A histidine on one helix of the quinol monooxygenase YgiN, from Pseudomonadota, is the landmark of the site studied here, where a 79-residue minibinder surrounds it with side chains. All structures and binding effects below are model predictions, and experiments might show something different.

Target sequence: MSSSSQSLTAASAQGKKAQALNHGLLVTLDAKAGKQDQVATLLSNALNAAARESGTVTWYAYRITDTKFGIFDTFVDEHSRHAHLQGDIARALEQVGADVLDGAPQIQPISIVAAKI

Starting binder: NEEEEEEEEEEEEESDDDERRRKWMMLDRLTIKLAMLKARIRDKEKNGGSEEDKKELKKLKKIFKILYKKYKELKKELQ

Computed backbone of the complex, before any changes:
């Protein structure tokens, strides 16, 4: 098993194989006033696309305030995260984002230091 | 001593995996920048029309072209 201990050993053999969770994205979305329900619907519908992405391990869309939303997701590897950034969810945000978002989404690729599932 | 330590001490310690990870991060950040530029360009084409808008649009398209070239080069390095 050549890969299990190479990156982060913390989540080792006992729990989940944490190596699949080293790669994440942190996204913040600000809805235009009066468009927040449309943003919530957009995010709810995006779950179907996330579910089809075999390289996306976890995917959470959440509400912070009435008009602030976020997405936190994790991926098996760098290639999978890159593919996600070019996938259906990213295209949907690109196409309808100006109509419902106040400004551009803030998107940050992140390295996950520790995880428990 | 000996042989393994010499390689490690040469410095960087940056493994091929670390360099690859860093390049993927850069590619993803560039992907995000290109998507944001594309959205701004589409917005200016749809809603702009002033002389200032036309000047800004030209500038955005120029920047997009430069960044897309860098994106392609970096993606090629990761194949």
């Amino acid at each position: 098993m050549s890969s299990s201990s190479q990156s982060l050993t913390a989540a080792s053999a006992q729990g989940k194989k944490a190596q699949a969770l080293n790669h994440g994205l942190l996204v913040t979305l600000d809805a235009k006033a009066g468009k927040q329900d449309q943003v919530a619907t957009l995010l709810s519908n995006a779950l179907n696309a996330a579910a089809r992405e075999s390289g996306t391990v976890t995917w959470y869309a959440y509400r912070i305030t009435d008009t602030k939303f976020g997405i936190f997701d994790t991926f098996v590897d760098e290639h999978s995260r890159h593919a996600h950034l070019q996938g259906d969810i990213a295209r949907a945000l690109e196409q309808v984002g100006a109509d419902v978002l106040d400004g551009a989404p803030q998107i940050q690729p992140i390295s996950i230091v520790a995880a428990k599932i | 001593n000996e042989e393994e330590e010499e390689e490690e001490e040469e410095e960087e310690e940056e493994s091929d995996d670390d360099e690859r990870r860093r390049k993927w991060m850069m590619l993803d950040r560039l992907t995000i920048k290109l998507a944001m530029l594309k959205a701004r360009i589409r917005d200016k084409e749809k809603n702009g029309g002033s002389e200032e808008d036309k000047k800004e649009l030209k500038k955005l398209k120029k920047i997009f072209k430069i960044l897309y070239k860098k994106y392609k080069e970096l993606k090629k390095e990761l194949q």

That histidine, target H82, meets W24, L27 and D28 from the binder's first helix and Y71 from its second. Farther along the first helix, binder I32 rests against target L85, I107 and P109, while binder K38 and R42 form salt bridges with target E94. Each trial makes one substitution in the parent, meaning the best binder so far.

## Trial 1: W24->Y

Binder W24, in the first helix, lies against target E78, H79 and H82. How does binding shift, if at all, with W24->Y?

Result: Predicted binding shifts downward, so the parent keeps W24. Tyrosine reaches the same target residues, and binder M25 gains a contact with target R81. The smaller ring probably covers this patch less fully than tryptophan does.

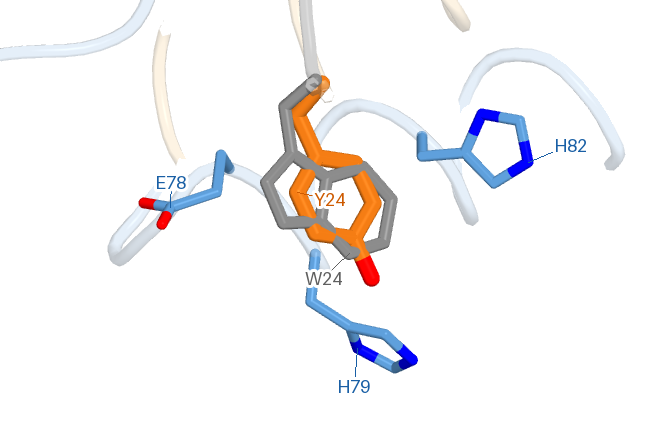
W24->Y beside target E78, H79 and H82, with the old side chain in gray, the new one in orange and target residues in blue. Throughout, dashed lines are the polar contacts of just the one model drawn; a bond that most other predictions lack is treated as absent in the text.

## Trial 2: A35->M

Binder A35, in the first helix, makes no lasting contact with the target. Does binding rise after A35->M?

Result: Yes, it is predicted to rise, and this variant becomes the parent. M35 settles against target A90 and E94, and binder R42 now also touches target Q95. The long, flexible methionine seems to fill space that alanine cannot reach.

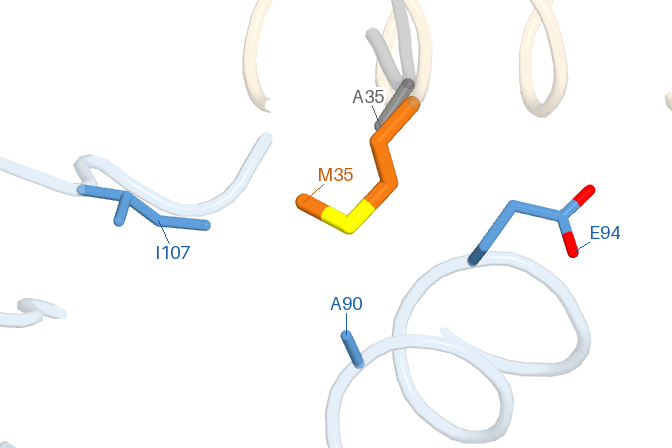
A35->M with target A90, E94 and I107.

## Trial 3: I32->Y

Binder I32, in the first helix, sits on the nonpolar patch of target L85, I107 and P109. Does I32->Y retain, exceed or fall short of the parent's binding?

Result: It falls short in the prediction, and I32 stays. Y32 hydrogen-bonds to the backbone of target P105 and touches I107, but leaves L85 and P109. New hydrogen bonds appear elsewhere, while binder M36 and K38 lose packing. The bulky ring probably fits this patch poorly, at a cost the added hydrogen bonds do not repay.

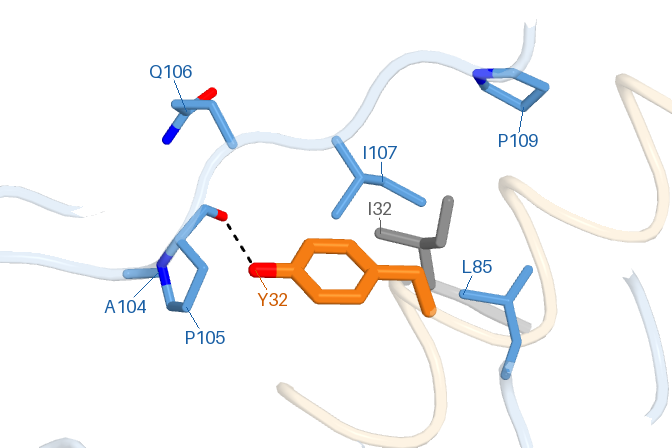
I32->Y among target L85, P105, I107, P109 and their neighbors.

## Trial 4: E73->K

Binder E73, in the second helix, has no regular partner on the target. Does the binder bind better with the charge reversal E73->K?

Result: No, predicted binding is about the same, and the parent stands. Lysine finds no partner either, which likely explains why the charge matters little here.

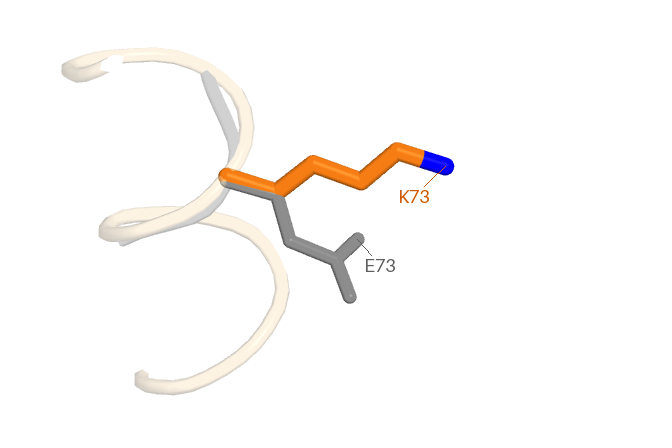
E73->K, with no target residue close enough to draw.

## Trial 5: R42->I

Binder R42, in the first helix, forms a salt bridge with target E94 and touches Q95. As far as binding goes, would you regret ordering R42->I?

Result: No, it improves predicted binding, and I42 joins M35 in the parent. Isoleucine gives up the salt bridge but lies against target E94 and Q95. Binder K46 gains a hydrogen bond to the backbone of target Q95, although binder D43 comes near the like charge of target D99. A shorter, nonpolar side chain may let this end of the helix sit closer.

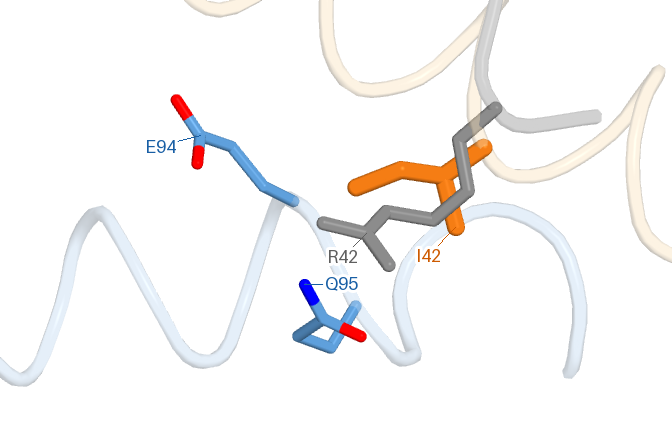
R42->I with target E94 and Q95.

## Trial 6: R29->L

Binder R29, in the first helix, leans on target P109. What binding outcome should you expect from R29->L?

Result: Binding is predicted to be comparable to the parent's, so R29 remains. Leucine touches target P109 too, suggesting that this contact has no need of a positive charge.

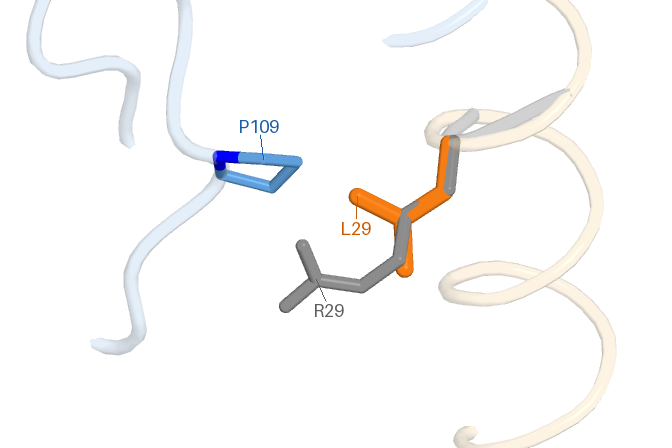
R29->L next to target P109.

## Trial 7: W24->Y

In the parent that now carries M35 and I42, binder W24 still covers target E78, H79 and H82. Which way, if any, does W24->Y move binding in this setting?

Result: Computed binding moves downward again, and W24 is kept. Tyrosine has the same neighbors, but binder T31 loses touch with target L85, and binder A39 with target E94. Binder D43 also draws away from target D99. The same outcome in two parents suggests a preference for the larger ring.

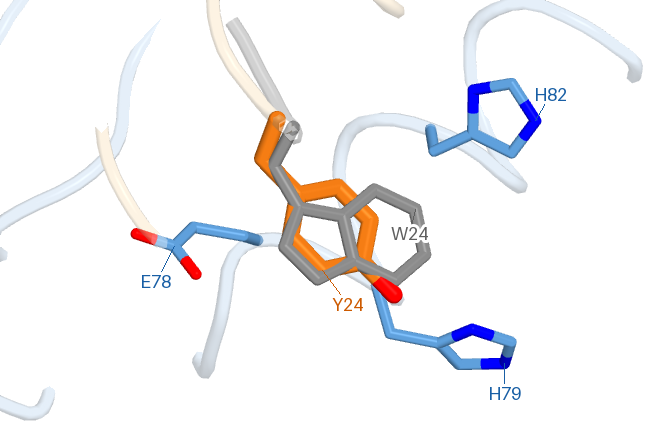
W24->Y against target E78, H79 and H82.

## Trial 8: L27->F

Binder L27, in the first helix, rests against target H82. Does binding go up after L27->F?

Result: No, predicted binding falls steeply, and the substitution is dropped. F27 still meets target H82, but binder M35 shifts from target E94 to L85, and binder A39 and I42 lose contact with target E94 and Q95, respectively. The rigid ring may act as a wedge that disturbs packing several turns away.

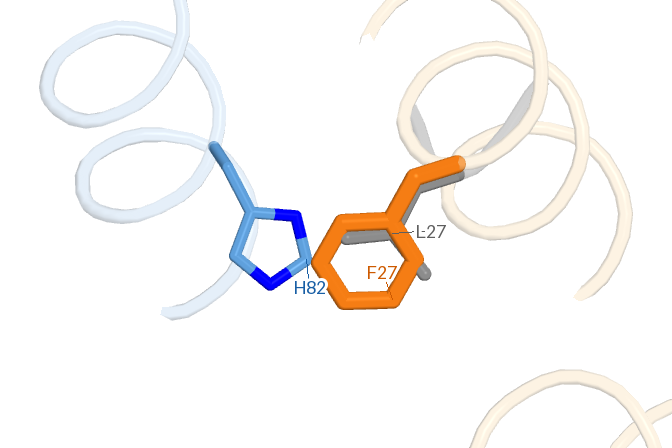
L27->F beside target H82.

## Trial 9: I32->T

Binder I32 nestles among target L85, I107 and P109. Does the I32->T variant match, beat or trail the parent in binding?

Result: It is predicted to trail, so isoleucine stays. Threonine touches the same residues, while nearby contacts rearrange: binder M35 and A39 leave target E94, and binder M36 leaves target I107. A small side chain with a hydroxyl probably suits this greasy patch less well. Together with the tyrosine result, this suggests that both size and nonpolar character count.

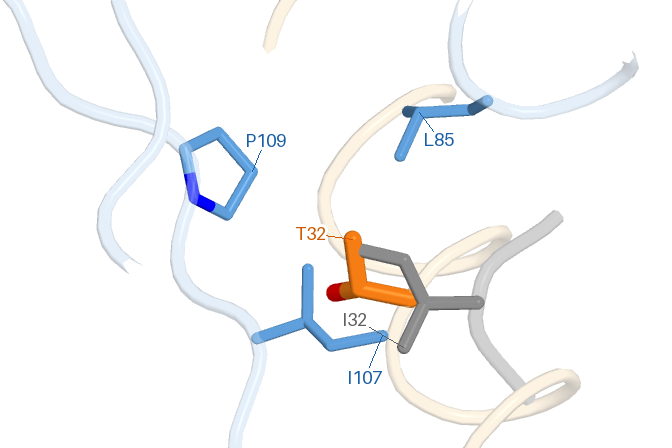
I32->T with target L85, I107 and P109.

## Trial 10: K59->M

Binder K59, in the second helix, forms no persistent contact with the target. Does K59->M make for better binding?

Result: No, modelled binding is much the same, and the parent is unchanged. Methionine also stays clear of the target, so its nonpolar surface presumably has nothing to offer the interface.

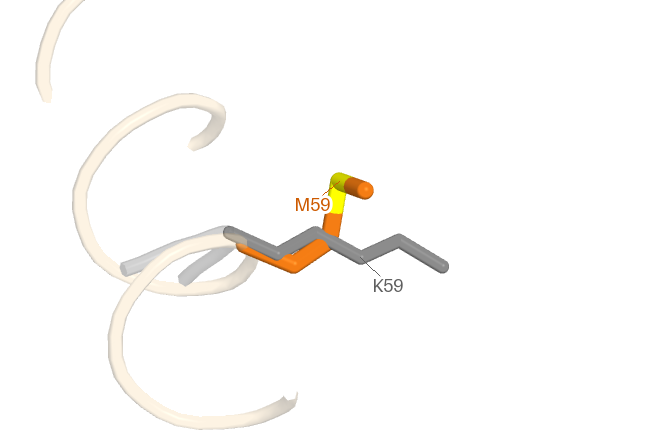
K59->M, with no target residue within drawing range.

## Trial 11: K75->F

Binder K75, in the second helix, only grazes target H82. Is K75->F an order you would regret, in terms of binding?

Result: Not really; predicted binding is essentially unchanged, and K75 stays. F75 makes fuller contact with target H82, but binder D28 loses its hydrogen bond to that histidine. The gain and the loss may cancel.

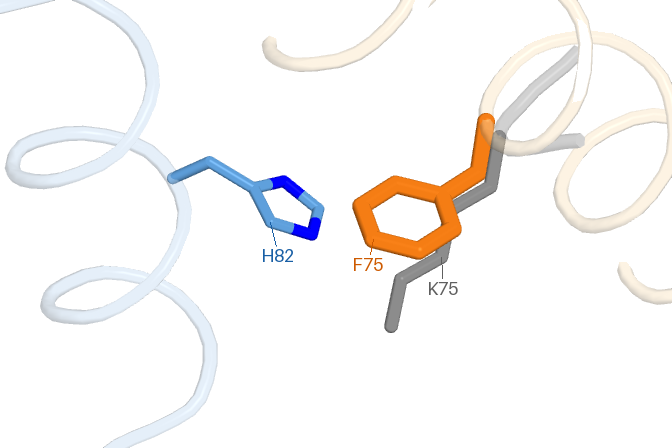
K75->F near target H82.

## Trial 12: R21->K

Binder R21, in the first helix, just brushes target E78. How is R21->K expected to compare with the parent?

Result: Expected binding is comparable, and the substitution is not carried forward. Lysine keeps both the positive charge and the faint contact with target E78, so the target probably senses little difference.

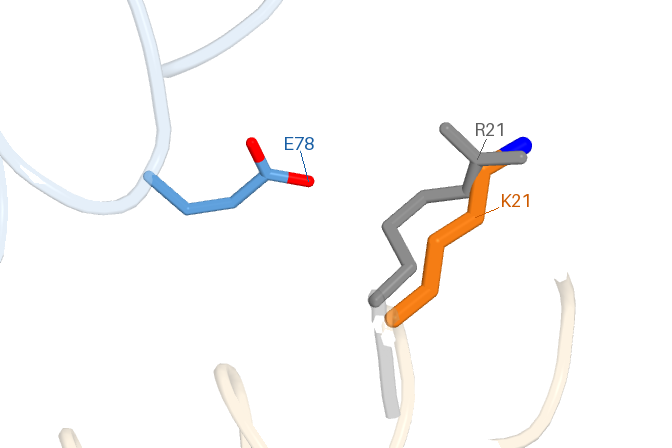
R21->K with target E78.

## Trial 13: D28->N

Binder D28, in the first helix, forms a salt bridge with target R81, hydrogen-bonds to H82 and touches L85. How does binding shift, if at all, with D28->N?

Result: It shifts sharply downward in the prediction, and D28 is retained. The binder adopts a different pose, with N28 hydrogen-bonding to the backbone of target P105 and lying against I107. Asparagine has nearly the shape of aspartate but no charge, which suggests that the pairing with target R81 helps hold the binder in place.

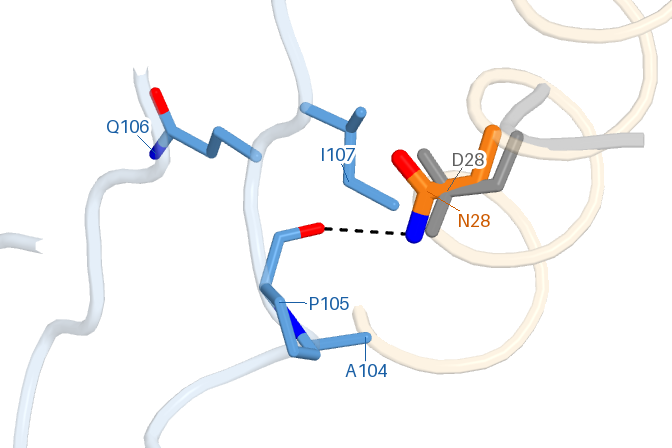
D28->N with target A104, P105, Q106 and I107, the old binder superimposed on the variant's pose.

## Trial 14: R29->S

Binder R29 has target P109 as its partner. Does binding rise after R29->S?

Result: No, computed binding stays flat, and the parent keeps R29. Serine has no consistent contact with the target, while binder M36 picks up target A104. Since leucine and serine are both tolerated, this position appears to contribute little.

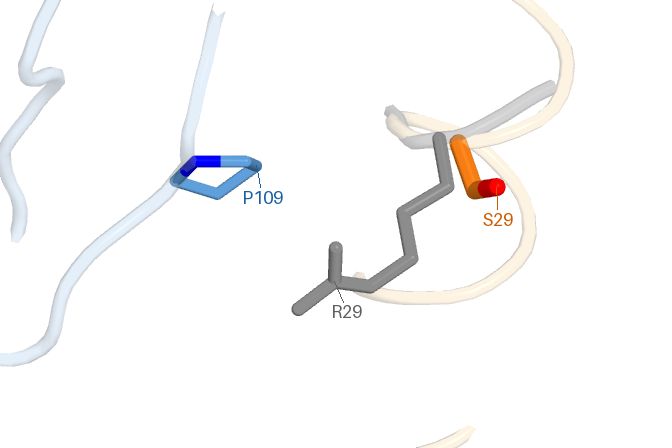
R29->S shown with target P109.

## Trial 15: K38->D

Binder K38, in the first helix, lies alongside target E94. Does K38->D retain, exceed or fall short of the parent's binding?

Result: It is predicted to fall far short, so K38 stays. Aspartate still touches target E94, but now two negative charges sit close together. Replacing attraction with repulsion is the likely cause.

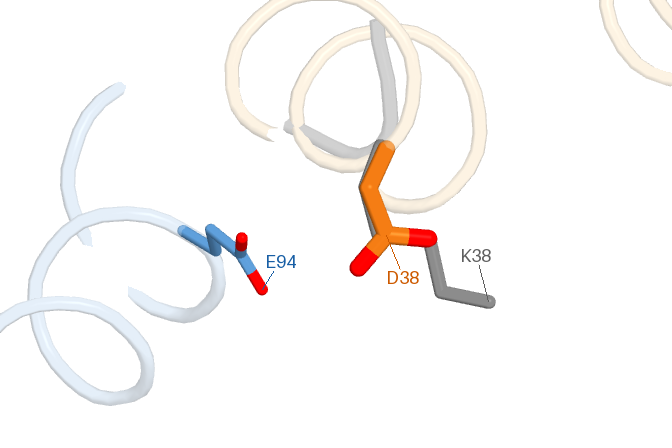
K38->D beside target E94.

## Trial 16: E3->D

Binder E3, in a loop near the start of the chain, has no stable contact with the target. Does the binder hold on better with E3->D?

Result: No, predicted binding is about the same, and E3 remains. Aspartate preserves the charge and likewise does not engage the target, which probably accounts for the indifference.

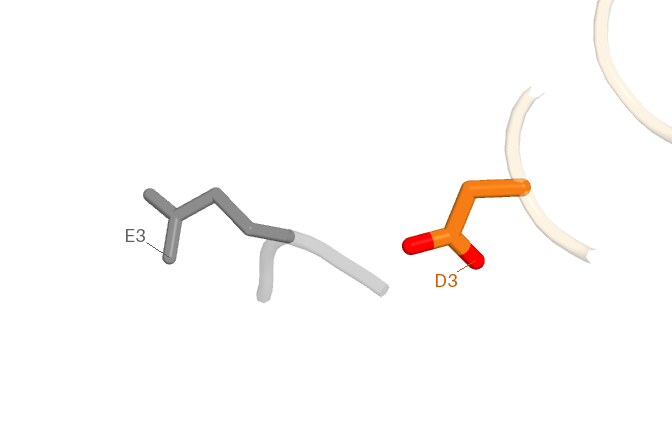
E3->D, with the old binder superimposed on the variant's pose and no target residue near enough to show.

## Trial 17: M25->L

Binder M25, in the first helix, sits against target P109. Would binding give you cause to regret ordering M25->L?

Result: Not really; modelled binding holds level, and the parent stays as it is. Leucine keeps the contact with target P109, so either nonpolar side chain seems adequate against the proline ring.

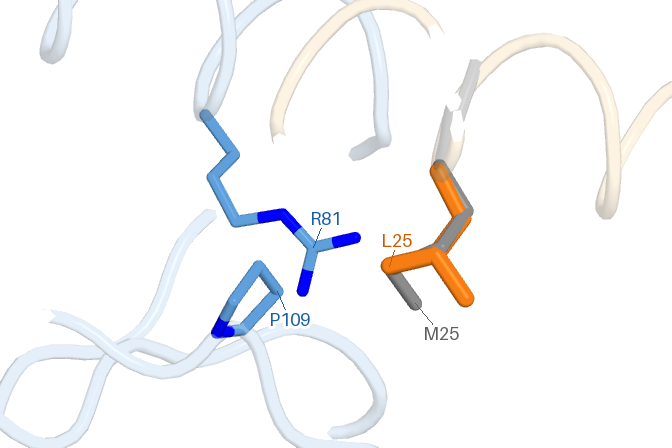
M25->L with target R81 and P109.

## Trial 18: A39->S

Binder A39, in the first helix, is tucked against target E94. What is the expected outcome of A39->S relative to the parent?

Result: Predicted binding is comparable, and A39 is kept. Serine makes only glancing contact with target L93, E94 and A98. Being small and uncharged, it apparently fits without adding much.

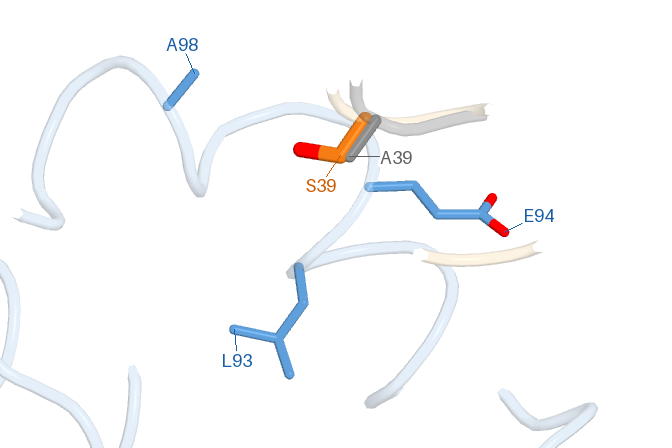
A39->S among target L93, E94 and A98.

## Trial 19: A39->D

Binder A39 presents its methyl group to target E94. Does binding shift with A39->D, and if so, which way?

Result: Predicted binding shifts far downward, and alanine stays. D39 puts a negative charge beside target E94, binder M35 loses target A90 and E94, and binder T31 loses target L85, despite some new contacts elsewhere. Because serine is tolerated, charge repulsion, perhaps with added bulk, is a likelier cause than polarity alone.

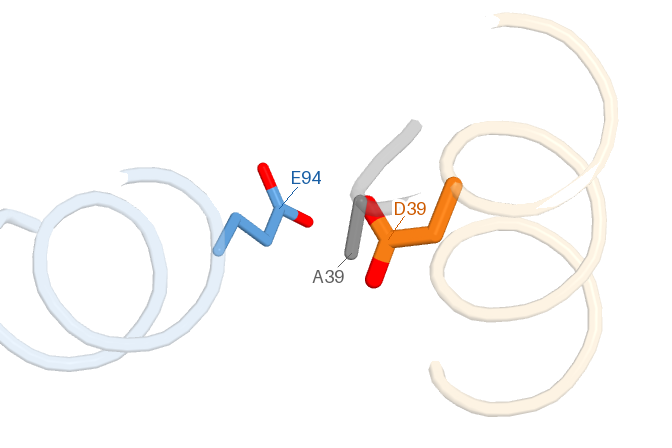
A39->D next to target E94.

## The best design

The best design carries A35->M and R42->I. It is predicted to bind far better than the starting binder, and its interface is modelled with confidence.

Final binder: NEEEEEEEEEEEEESDDDERRRKWMMLDRLTIKLMMLKARIIDKEKNGGSEEDKKELKKLKKIFKILYKKYKELKKELQ

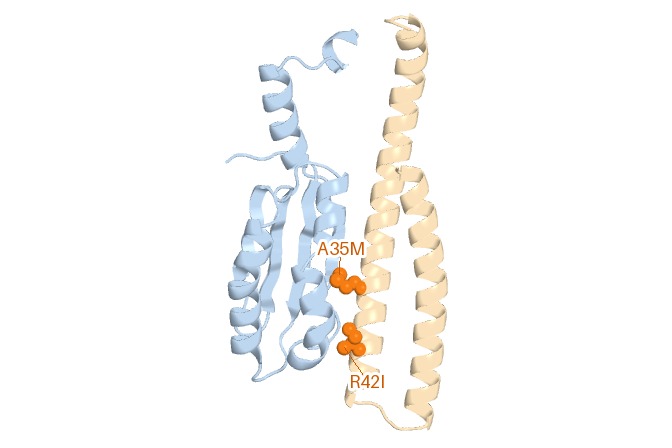
The whole final complex, with the target in pale blue, the binder in pale orange and the side chains from A35->M and R42->I as orange spheres.

## What this target wants

Around target H82, the predictions favor a large aromatic ring at binder position 24, leucine over phenylalanine at 27, and a negative charge at 28 to pair with target R81. Binder T31 and Y71 also contact this region, though no trial tests them. The patch of target L85, I107 and P109 is best served by a medium-sized nonpolar side chain, such as isoleucine, at binder position 32.

Near target A90, E94 and Q95, the predictions favor nonpolar packing from binder M35 and I42, lysine at binder position 38, and a small, uncharged residue at 39. Binder positions 3, 21, 25, 29, 59, 73 and 75 tolerate the substitutions tried, without predicted benefit.

The largest predicted losses show what to avoid in the binder: removing the charge at 28, adding a bulky ring at 27, or placing an acidic side chain at 38 or 39, where it faces target E94.